# Mutating an antibody Fv against a frog CARD protein

The target is a CARD domain-containing protein from Eleutherodactylus coqui, possibly a single domain of it: MISYCFLFIFTEKMQDLASATQRLSLREVSCGLSQHHSNHFLDIHLGDLTRLITMVAPVLDDLLPQKLISHEQYHNVHKEKSTEKQMRALYDCTSCLRDVDKDKVIKALRRHNPSSRIWELDSL

The starting binder is an antibody Fv: VH: QVHLQQSGAELLRPGTSVKMSCKASGYTFSNYRLGWTKQRPGHGLEWIGDILSRFDFINYNEKFKGKATLTADKSSSTAYMQFSSLTSEDSAIYYCARIINLHLDKEKREYWGQGTSVTVSS VL: DIILTQDELSNPVTSGESVSISCRSSKSLEDFLNKIYFNWFLQRPGQSPQLLIYLASDRASGVSDRFSGSGSGTDFTLEISRVKAEDVGVYYCQQAQDLPFTFGGGTKLEIK

Backbone model:
């Protein structure tokens, strides 16, 4: 599936960056000029989220009415066979959102996964 | 130059409430957990809770639920803790601290406020 | 709640010697996602607590390499080499593995 983020990586801007950014991760390249490089909680903690989030389907039900994901993205995430793969697919759908919209994704994740240890991990 | 400045000492009567503050500077306030710790002489340190104001995430020690209320004002970079129904057991020094973030911080350091002394006289 | 028990040091320590401070947990602090959320703090007289060690063995920024943390499961140790006057205070262990986060009772370090 090609995400919204991939469409914003138009030729000229990312090619100007290619020589300086060849070592950047594929995720960073796929998001282009969006805030996918940001220090947002969603981006930083993806690894922990994939291991600790157990309820993704109800999160999708919150995000769809808010237009944070499309109907196609909803179905693509929902069809994944494990919660780990669902969480990665959800990230692919949301990684290029503005930080204010990523905040809504995090709030929906906590609403439906309130006992997850993820909300405690960086209390140090 | 991360700095946490706590509000001044309080002398209070039993049964009243108090709201103390922790004003932060030198960092992006909403991105870091800010924790609250109680210290009574002879009783060591007790964790009360923490707040991550970007998402309004609040964790409480169950012992302090209903007693303590943690809030934050992002526009003033200030965290608040309110205690209700004060007793002499609430007499303590209360600290706020900016908790390290294992992913964001290049320097792994906690920053602590100077403490707010609360005395509840009977 | 996880109870952390710290032993008292029996006597003031001679400057320049090494000291070990122990902390025992009432529940095993097993690696959670390959991390043990266990910390050590020093509170010097009249000061706020200072984080010394996090993740059982990692020194916080600016903390002298004379401080070393170790342990796993239920048994944790803080080692202080070449003790100096500035090390005087109360040492607290803390677990941040399970809510509520809890501290040990403290171990007072005095120099003769």
């Amino acid at each position: 599936m090609i995400s919204y983020c991939f469409l914003f990586i138009f030729t000229e801007k990312m090619q100007d960056l290619a020589s300086a950014t060849q070592r950047l991760s594929l995720r960073e390249v796929s998001c282009g000029l969006s805030q996918h490089h940001s220090n947002h909680f969603l981006d930083i903690h993806l690894g922990d989220l994939t291991r600790l989030i157990t309820m993704v389907a109800p999160v999708l039900d919150d995000l769809l009415p808010q237009k944070l994901i499309s109907h196609e993205q909803y179905h693509n995430v929902h069809k994944e066979k494990s919660t780990e793969k669902q969480m990665r697919a959800l990230y692919d759908c949301t990684s290029c959102l503005r930080d204010v919209d990523k905040d809504k994704v995090i709030k929906a994740l906590r609403r439906h996964n309130p006992s997850s240890r993820i909300w405690e991990l960086d209390s140090l | 130059q991360v700095h946490l400045q706590q509000s001044g000492a309080e002398l209070l009567r039993p049964g009243t409430s108090v709201k103390m503050s922790c004003k932060a500077s030198g960092y992006t306030f909403s991105n870091y957990r800010l924790g609250w710790t109680k210290q009574r002489p002879g009783h060591g340190l007790e964790w009360i809770g923490d707040i991550l104001s970007r998402f309004d995430f609040i964790n409480y020690n169950e012992k302090f639920k209903g007693k303590a209320t943690l809030t934050a004002d992002k526009s003033s970079s200030t965290a608040y803790m309110q205690f209700s129904s004060l007793t002499s057991e609430d007499s303590a020094i209360y600290y706020c601290a900016r908790i390290i973030n294992l992913h964001l911080d290049k320097e792994k350091r906690e920053y602590w406020g100077q403490g707010t002394s609360v005395t509840v006289s009977s | 709640d996880i109870i952390l028990t710290q032993d008292e040091l029996s006597n003031p320590v001679t400057s320049g010697e090494s000291v070990s401070i122990s902390c025992r947990s009432s529940k095993s602090l097993e690696d959670f996602l390959n991390k043990i959320y266990f910390n050590w703090f020093l509170q010097r007289p009249g000061q706020s607590p200072q984080l010394l060690i996090y993740l059982a063995s990692d020194r916080a920024s600016g903390v002298s390499d004379r401080f070393s943390g170790s342990g796993s499961g239920t048994d944790f140790t803080l080692e202080i080499s070449r003790v100096k006057a500035e090390d005087v205070g109360v040492y607290y262990c803390q677990q941040a593995q399970d809510l509520p986060f809890t501290f040990g009772g403290g171990t007072k370090l005095e120099i003769k």

Numbering runs sequentially along each chain. Binder residues are marked heavy or light, and all others belong to the target. Every structure and outcome here comes from computation, with no experiment behind it.

The site spans helical surfaces and a C-terminal loop, L121 to L124. At the start, heavy F55 and F57 cover a patch that includes F41, I106 and W119, while heavy R54 pairs with D103. CDR-H3 reaches I44, H45 and D122. Light F32 and L33 lie against L52 and its neighbors, and CDR-L3 meets R117 and E120.

Each step mutates the incumbent, the best design so far.

## Heavy N101V

What happens when heavy N101, in CDR-H3, becomes valine?

Predicted binding is essentially unchanged, and the starting design remains the incumbent. The asparagine only grazes L124, and the valine only grazes D122 and S123. Elsewhere, heavy N31 meets L124, and heavy R33 and L102 form hydrogen bonds with D122, but these additions bring no net benefit.

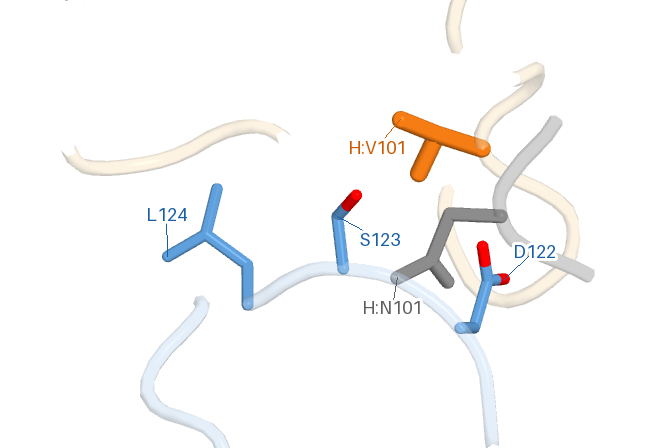
Heavy N101V beside target D122, S123 and L124, with the old side chain in gray, the new one in orange and target residues in blue. In every panel, a dashed line is a polar contact in that particular model; the discussion ignores those that don't recur across predictions.

## Light L33Y

How does tyrosine fare in place of light L33 in CDR-L1?

It underperforms in silico, so leucine stays. The leucine rests against R51 and L52, whereas the variant cannot be placed on the target with confidence. A rigid ring with a polar tip may fit poorly where a smaller aliphatic group sits.

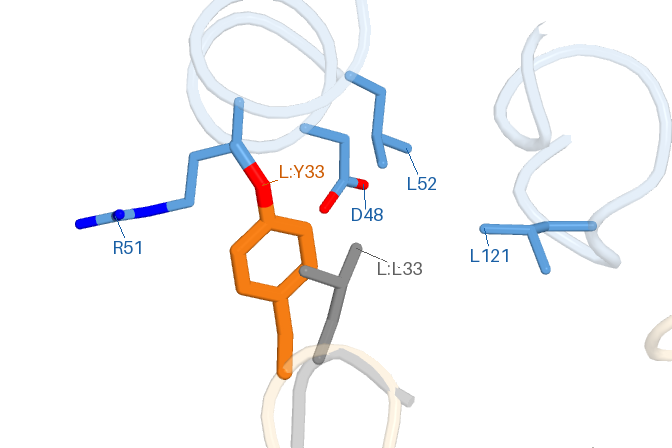
Light L33Y with target D48, R51, L52 and L121.

## Heavy R54N/I99L

What follows from pairing heavy R54N in CDR-H2 with heavy I99L in CDR-H3?

The pair is predicted to destabilize the complex and is dropped. Heavy R54 forms a salt bridge with D103, and heavy I99 leans on D122. No dependable pose emerges for the variant. Short, neutral asparagine cannot keep the salt bridge, a plausible cost, though the altered branching at heavy 99 may also matter.

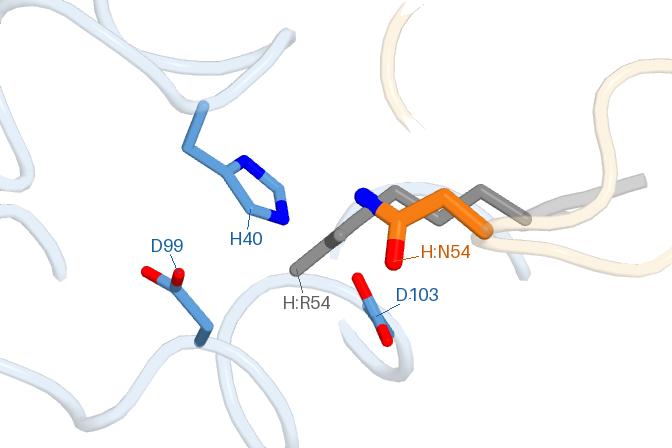
Heavy R54N with target H40, D99 and D103.

## Heavy I58E/L102W

How does the Fv respond to heavy I58E in CDR-H2 together with heavy L102W in CDR-H3?

It becomes a poorer predicted binder, and neither mutation is kept. Heavy I58 only brushes R110, and heavy L102 has no consistent partner. With the variant's pose uncertain, the contacts cannot say whether the added charge or the added bulk is responsible.

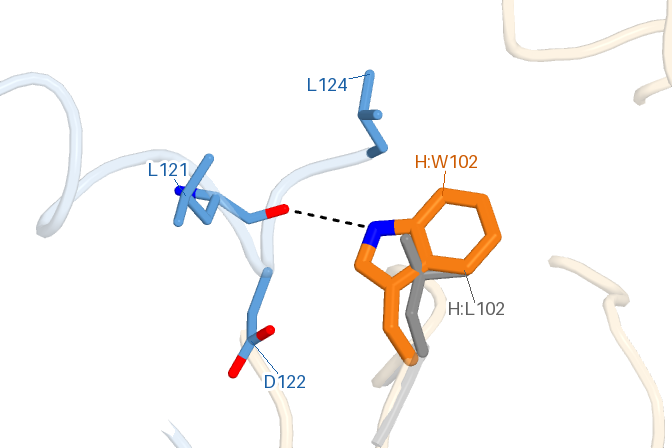
Heavy L102W with target L121, D122 and L124.

## Light F32W

What does tryptophan do at light 32 in CDR-L1?

The model predicts a less stable complex, so phenylalanine is retained. Light F32 nestles among L52, R117 and L121, and the tryptophan variant has no reliable placement. Both residues are aromatic, which suggests that size or shape matters here.

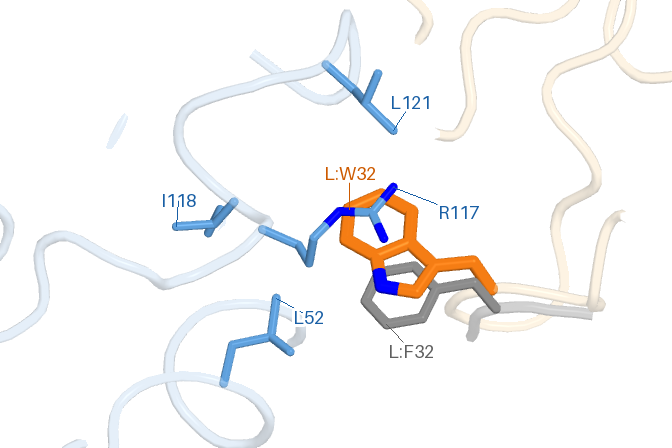
Light F32W with target L52, R117, I118 and L121.

## Heavy I100W

And tryptophan in place of heavy I100, within CDR-H3?

This variant underperforms in silico and is set aside. The isoleucine makes only glancing contact with D122, and the mutant's position on the target is unclear. Lost contacts explain little, though a large indole might disturb the loop's own shape.

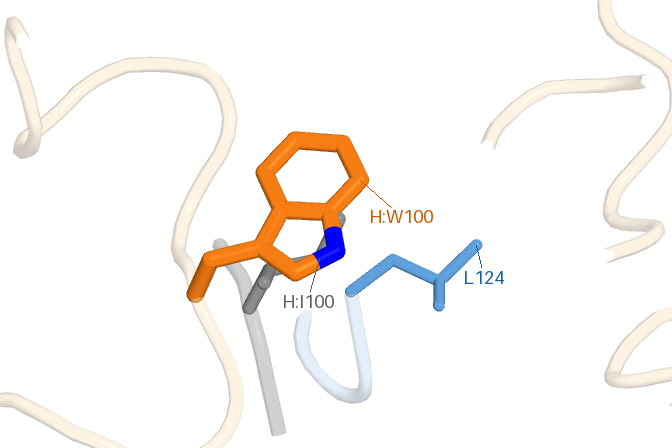
Heavy I100W near target L124.

## Heavy F57Y

What is the effect of adding a hydroxyl to heavy F57 in CDR-H2?

The result is a poorer predicted binder, leaving the incumbent in place. The phenylalanine sits against I106, R110 and W119, while the tyrosine variant yields no trustworthy pose. The hydroxyl may crowd this patch or be buried without a hydrogen-bond partner.

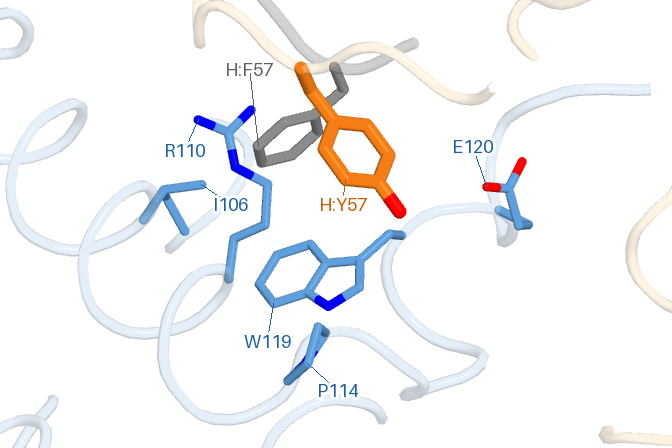
Heavy F57Y with target I106, R110, P114, W119 and E120.

## Heavy D56N and light F101P

What comes of combining heavy D56N in CDR-H2 with light F101P in CDR-L3?

Together they are predicted to destabilize the complex, and both are discarded. Heavy D56 just reaches K107, and light F101 skims E120. The variant's binding mode is unresolved. Proline could distort CDR-L3, but this step cannot separate that from the lost charge.

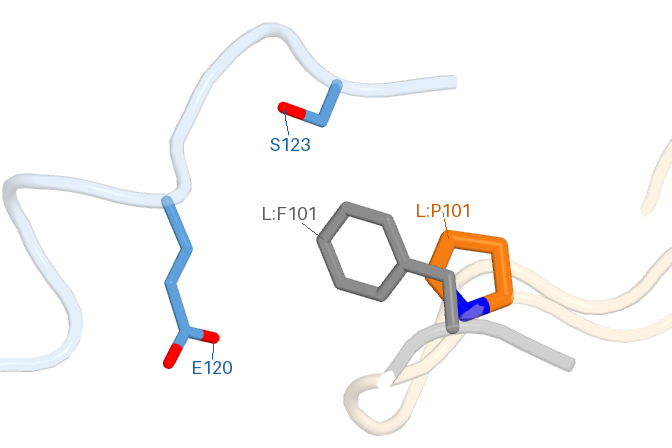
Light F101P with target E120 and S123.

## Heavy R33K/H103Y

How do heavy R33K in CDR-H1 and heavy H103Y in CDR-H3 perform together?

They outperform the starting design in silico, and this variant becomes the incumbent. Where the arginine only brushed W119 and D122, the lysine forms a salt bridge with E120 and lies against S123. The tyrosine keeps the histidine's contacts with I44 and H45 and also reaches D122.

Heavy N59 gains hydrogen bonds to R110 and E120. On the other side of the ledger, heavy D50 comes close to the like-charged E120, heavy F55 leaves H40, and heavy L104 leaves N39 and I44. Closer engagement of the acidic C-terminal stretch probably outweighs these costs, although neither mutation can claim the credit alone.

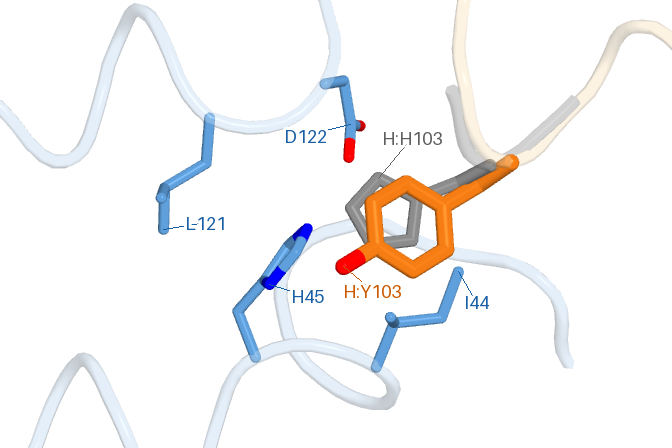
Heavy H103Y with target I44, H45, L121 and D122, the old binder laid onto the new pose.

## Heavy L102V and light Y37D

What happens when heavy L102V in CDR-H3 accompanies light Y37D in CDR-L1?

The design is a far poorer predicted binder, so the incumbent stands. Heavy L102 now lies against D122 and L124, with a backbone-to-backbone hydrogen bond to D122. Light Y37 bonds to the L121 backbone and touches L124. The variant cannot be docked convincingly. Both side chains shrink, and aspartate brings negative charge toward an already acidic stretch, so either mutation could loosen the hold on this loop.

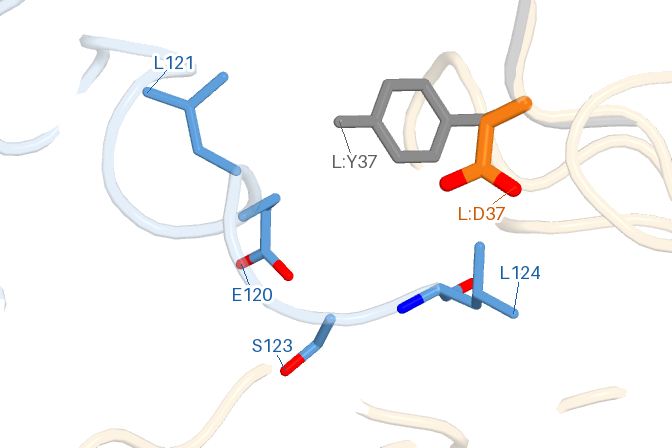
Light Y37D with target E120, L121, S123 and L124, the variant laid onto the earlier design's pose.

## Heavy D56S

What does serine at heavy 56 change?

It makes little difference in silico, and aspartate stays. In the incumbent, heavy D56 forms a salt bridge with K107, which serine reduces to a faint contact. The bridge appears dispensable, perhaps because pairing the charges only just repays the cost of stripping away their water.

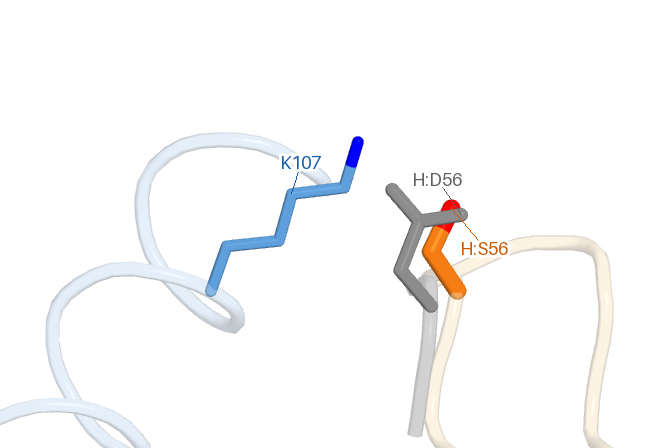
Heavy D56S beside target K107.

## Heavy F57Y and light A96M

How does heavy F57Y behave alongside light A96M in CDR-L3?

The combination is predicted to destabilize the complex severely and is not adopted. Heavy F57 still sits against I106, R110 and W119, light A96 is at the fringe of L124, and the variant has no credible pose. The tyrosine was unfavorable alone in the starting design, so it is a likely contributor. The methionine's share is unknown.

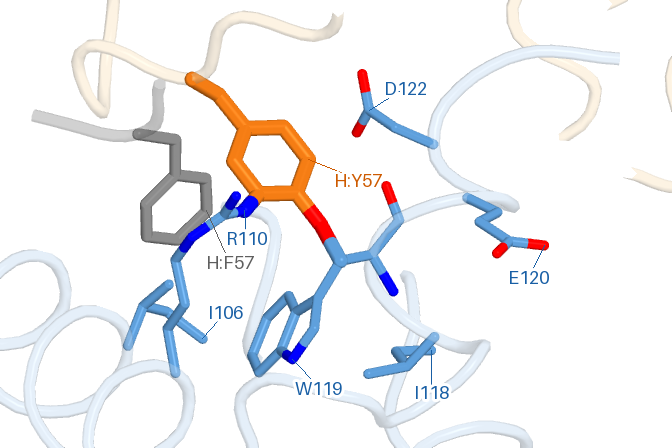
Heavy F57Y with target I106, R110, I118, W119, E120 and D122.

## Light Q97E

What results from turning light Q97, in CDR-L3, into glutamate?

The mutant is a better predicted binder and takes over as the incumbent. The glutamine had slipped to marginal contact with R117, and the glutamate restores the backbone hydrogen bond seen at the start. Negative charge near an arginine may help settle the loop, though no salt bridge appears.

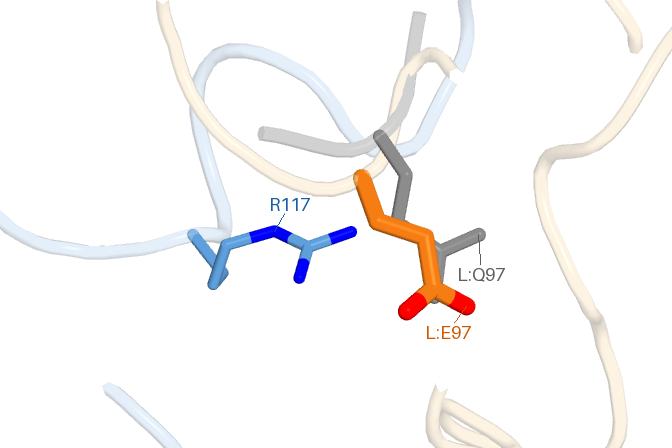
Light Q97E beside target R117.

## Heavy N59L/N101H

Where do heavy N59L in CDR-H2 and heavy N101H in CDR-H3 take the design?

It underperforms by a wide margin in silico, and both asparagines stay. Heavy N59 hydrogen-bonds to R110 and E120, whereas leucine can only rest against E120. At heavy 101, histidine preserves the asparagine's contact and hydrogen bond with D122. That points to the loss of polar bonding at heavy 59 as the likelier cause, although neither mutation is tested alone.

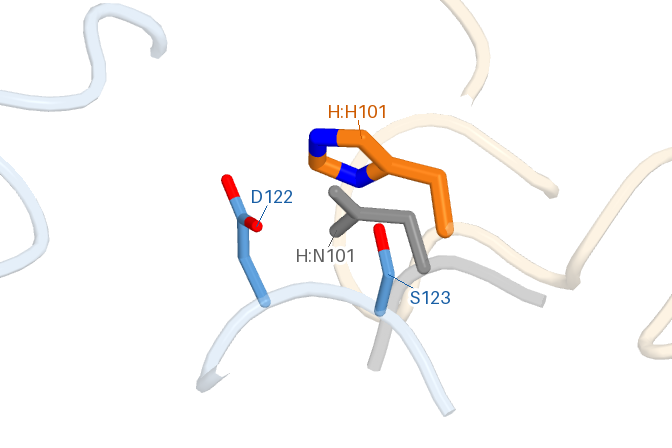
Heavy N101H with target D122 and S123.

## Light A96K/L99M

What about light A96K/L99M, both in CDR-L3?

This pair is predicted to stabilize the complex and is carried forward. The alanine hardly reaches R117 and L124, while lysine settles against L124. The leucine no longer has a steady partner, while methionine lies along E120. Longer, flexible side chains seem to close gaps at the target's C-terminal end, but their separate contributions are unknown.

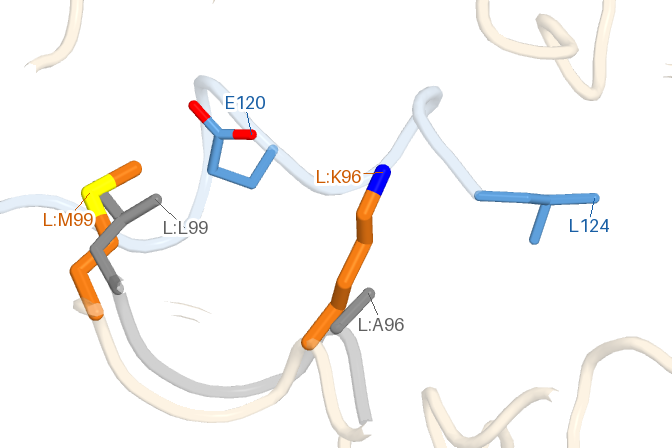
Light A96K/L99M with target E120 and L124.

## Heavy K33S

What happens if heavy K33 becomes serine?

Predicted stability falls sharply, so lysine is kept. It forms a salt bridge with E120, and it both touches and hydrogen-bonds to S123. Serine scarcely reaches S123. Light Y37 also loses contact with L121, and a new backbone hydrogen bond from heavy I58 to R110 does not compensate. The position seems to need reach and positive charge.

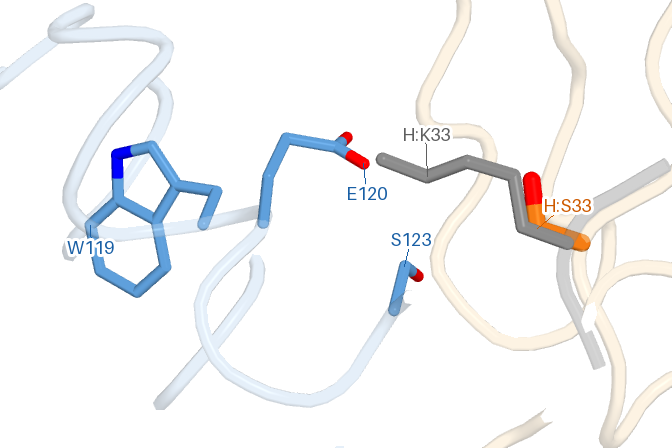
Heavy K33S with target W119, E120 and S123.

## Light F101R

How does arginine fare at light 101 in CDR-L3?

It outperforms the incumbent in silico and replaces it. The phenylalanine only skims E120. Arginine lies along that residue, hydrogen-bonds to its backbone and forms a salt bridge with D122, chemistry that suits this acidic stretch.

The pose shifts too. Heavy K33 gives up its E120 salt bridge for contact with D122 and a hydrogen bond to the L121 backbone, and heavy N31 meets F41. Heavy D56 loses its bridge to K107, while heavy D50 no longer sits close to E120. Relief of that repulsion may add to the gain.

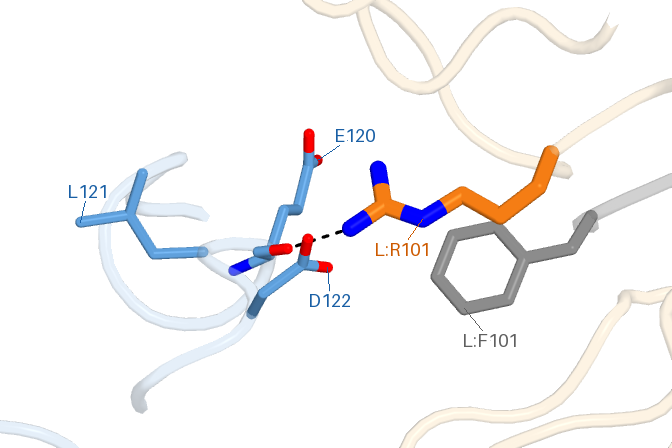
Light F101R with target E120, L121 and D122.

## The resulting design

The best design overall carries heavy R33K/H103Y and light A96K/Q97E/L99M/F101R. It is a far better predicted binder than the start, and its interface is modelled with confidence.

Its sequence is: VH: QVHLQQSGAELLRPGTSVKMSCKASGYTFSNYKLGWTKQRPGHGLEWIGDILSRFDFINYNEKFKGKATLTADKSSSTAYMQFSSLTSEDSAIYYCARIINLYLDKEKREYWGQGTSVTVSS VL: DIILTQDELSNPVTSGESVSISCRSSKSLEDFLNKIYFNWFLQRPGQSPQLLIYLASDRASGVSDRFSGSGSGTDFTLEISRVKAEDVGVYYCQQKEDMPRTFGGGTKLEIK

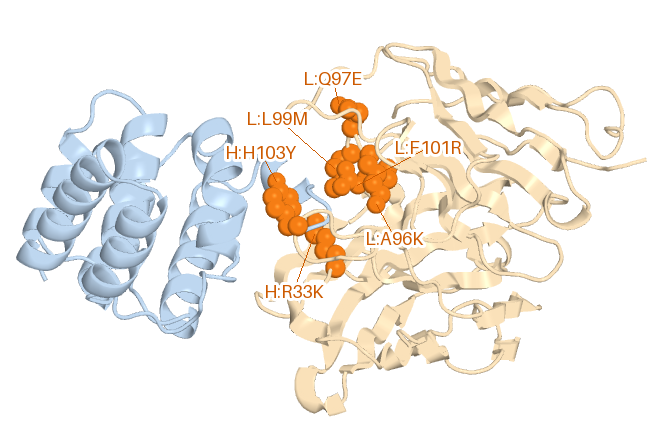
The whole final complex, with the target in pale blue, the binder in pale orange and side chains that differ from the start as orange spheres.

## What does this target want from a binder?

The predictions favor long, positively charged side chains around E120 to L124. In the final model, light K96 and R101 form salt bridges with D122, heavy K33 bonds to the backbone of W119 and L121, and light M99 lies along E120. Particular ion pairs can change, as heavy K33 shows, but its arginine predecessor engaged only loosely and serine seems too short.

On the helical surfaces, they favor closely fitted hydrophobic residues: heavy F55 and F57 around I106, and light F32 and L33 around L52 and L121. Heavy Y103 covers I44 and H45 and hydrogen-bonds to D48. Polar support comes from heavy R54 at D103, heavy N59 at R110 and the W119 backbone, and light E97 at R117. The salt bridge from heavy D56 to K107 looks optional.

The predictions argue against tyrosine at heavy 57 or light 33, tryptophan at light 32 or heavy 100, and serine at heavy 33. With less certainty, since these were tested only in pairs, they also discourage removing the charge at heavy 54, making heavy 59 nonpolar, or placing an acid at light 37 near the target's acidic tail.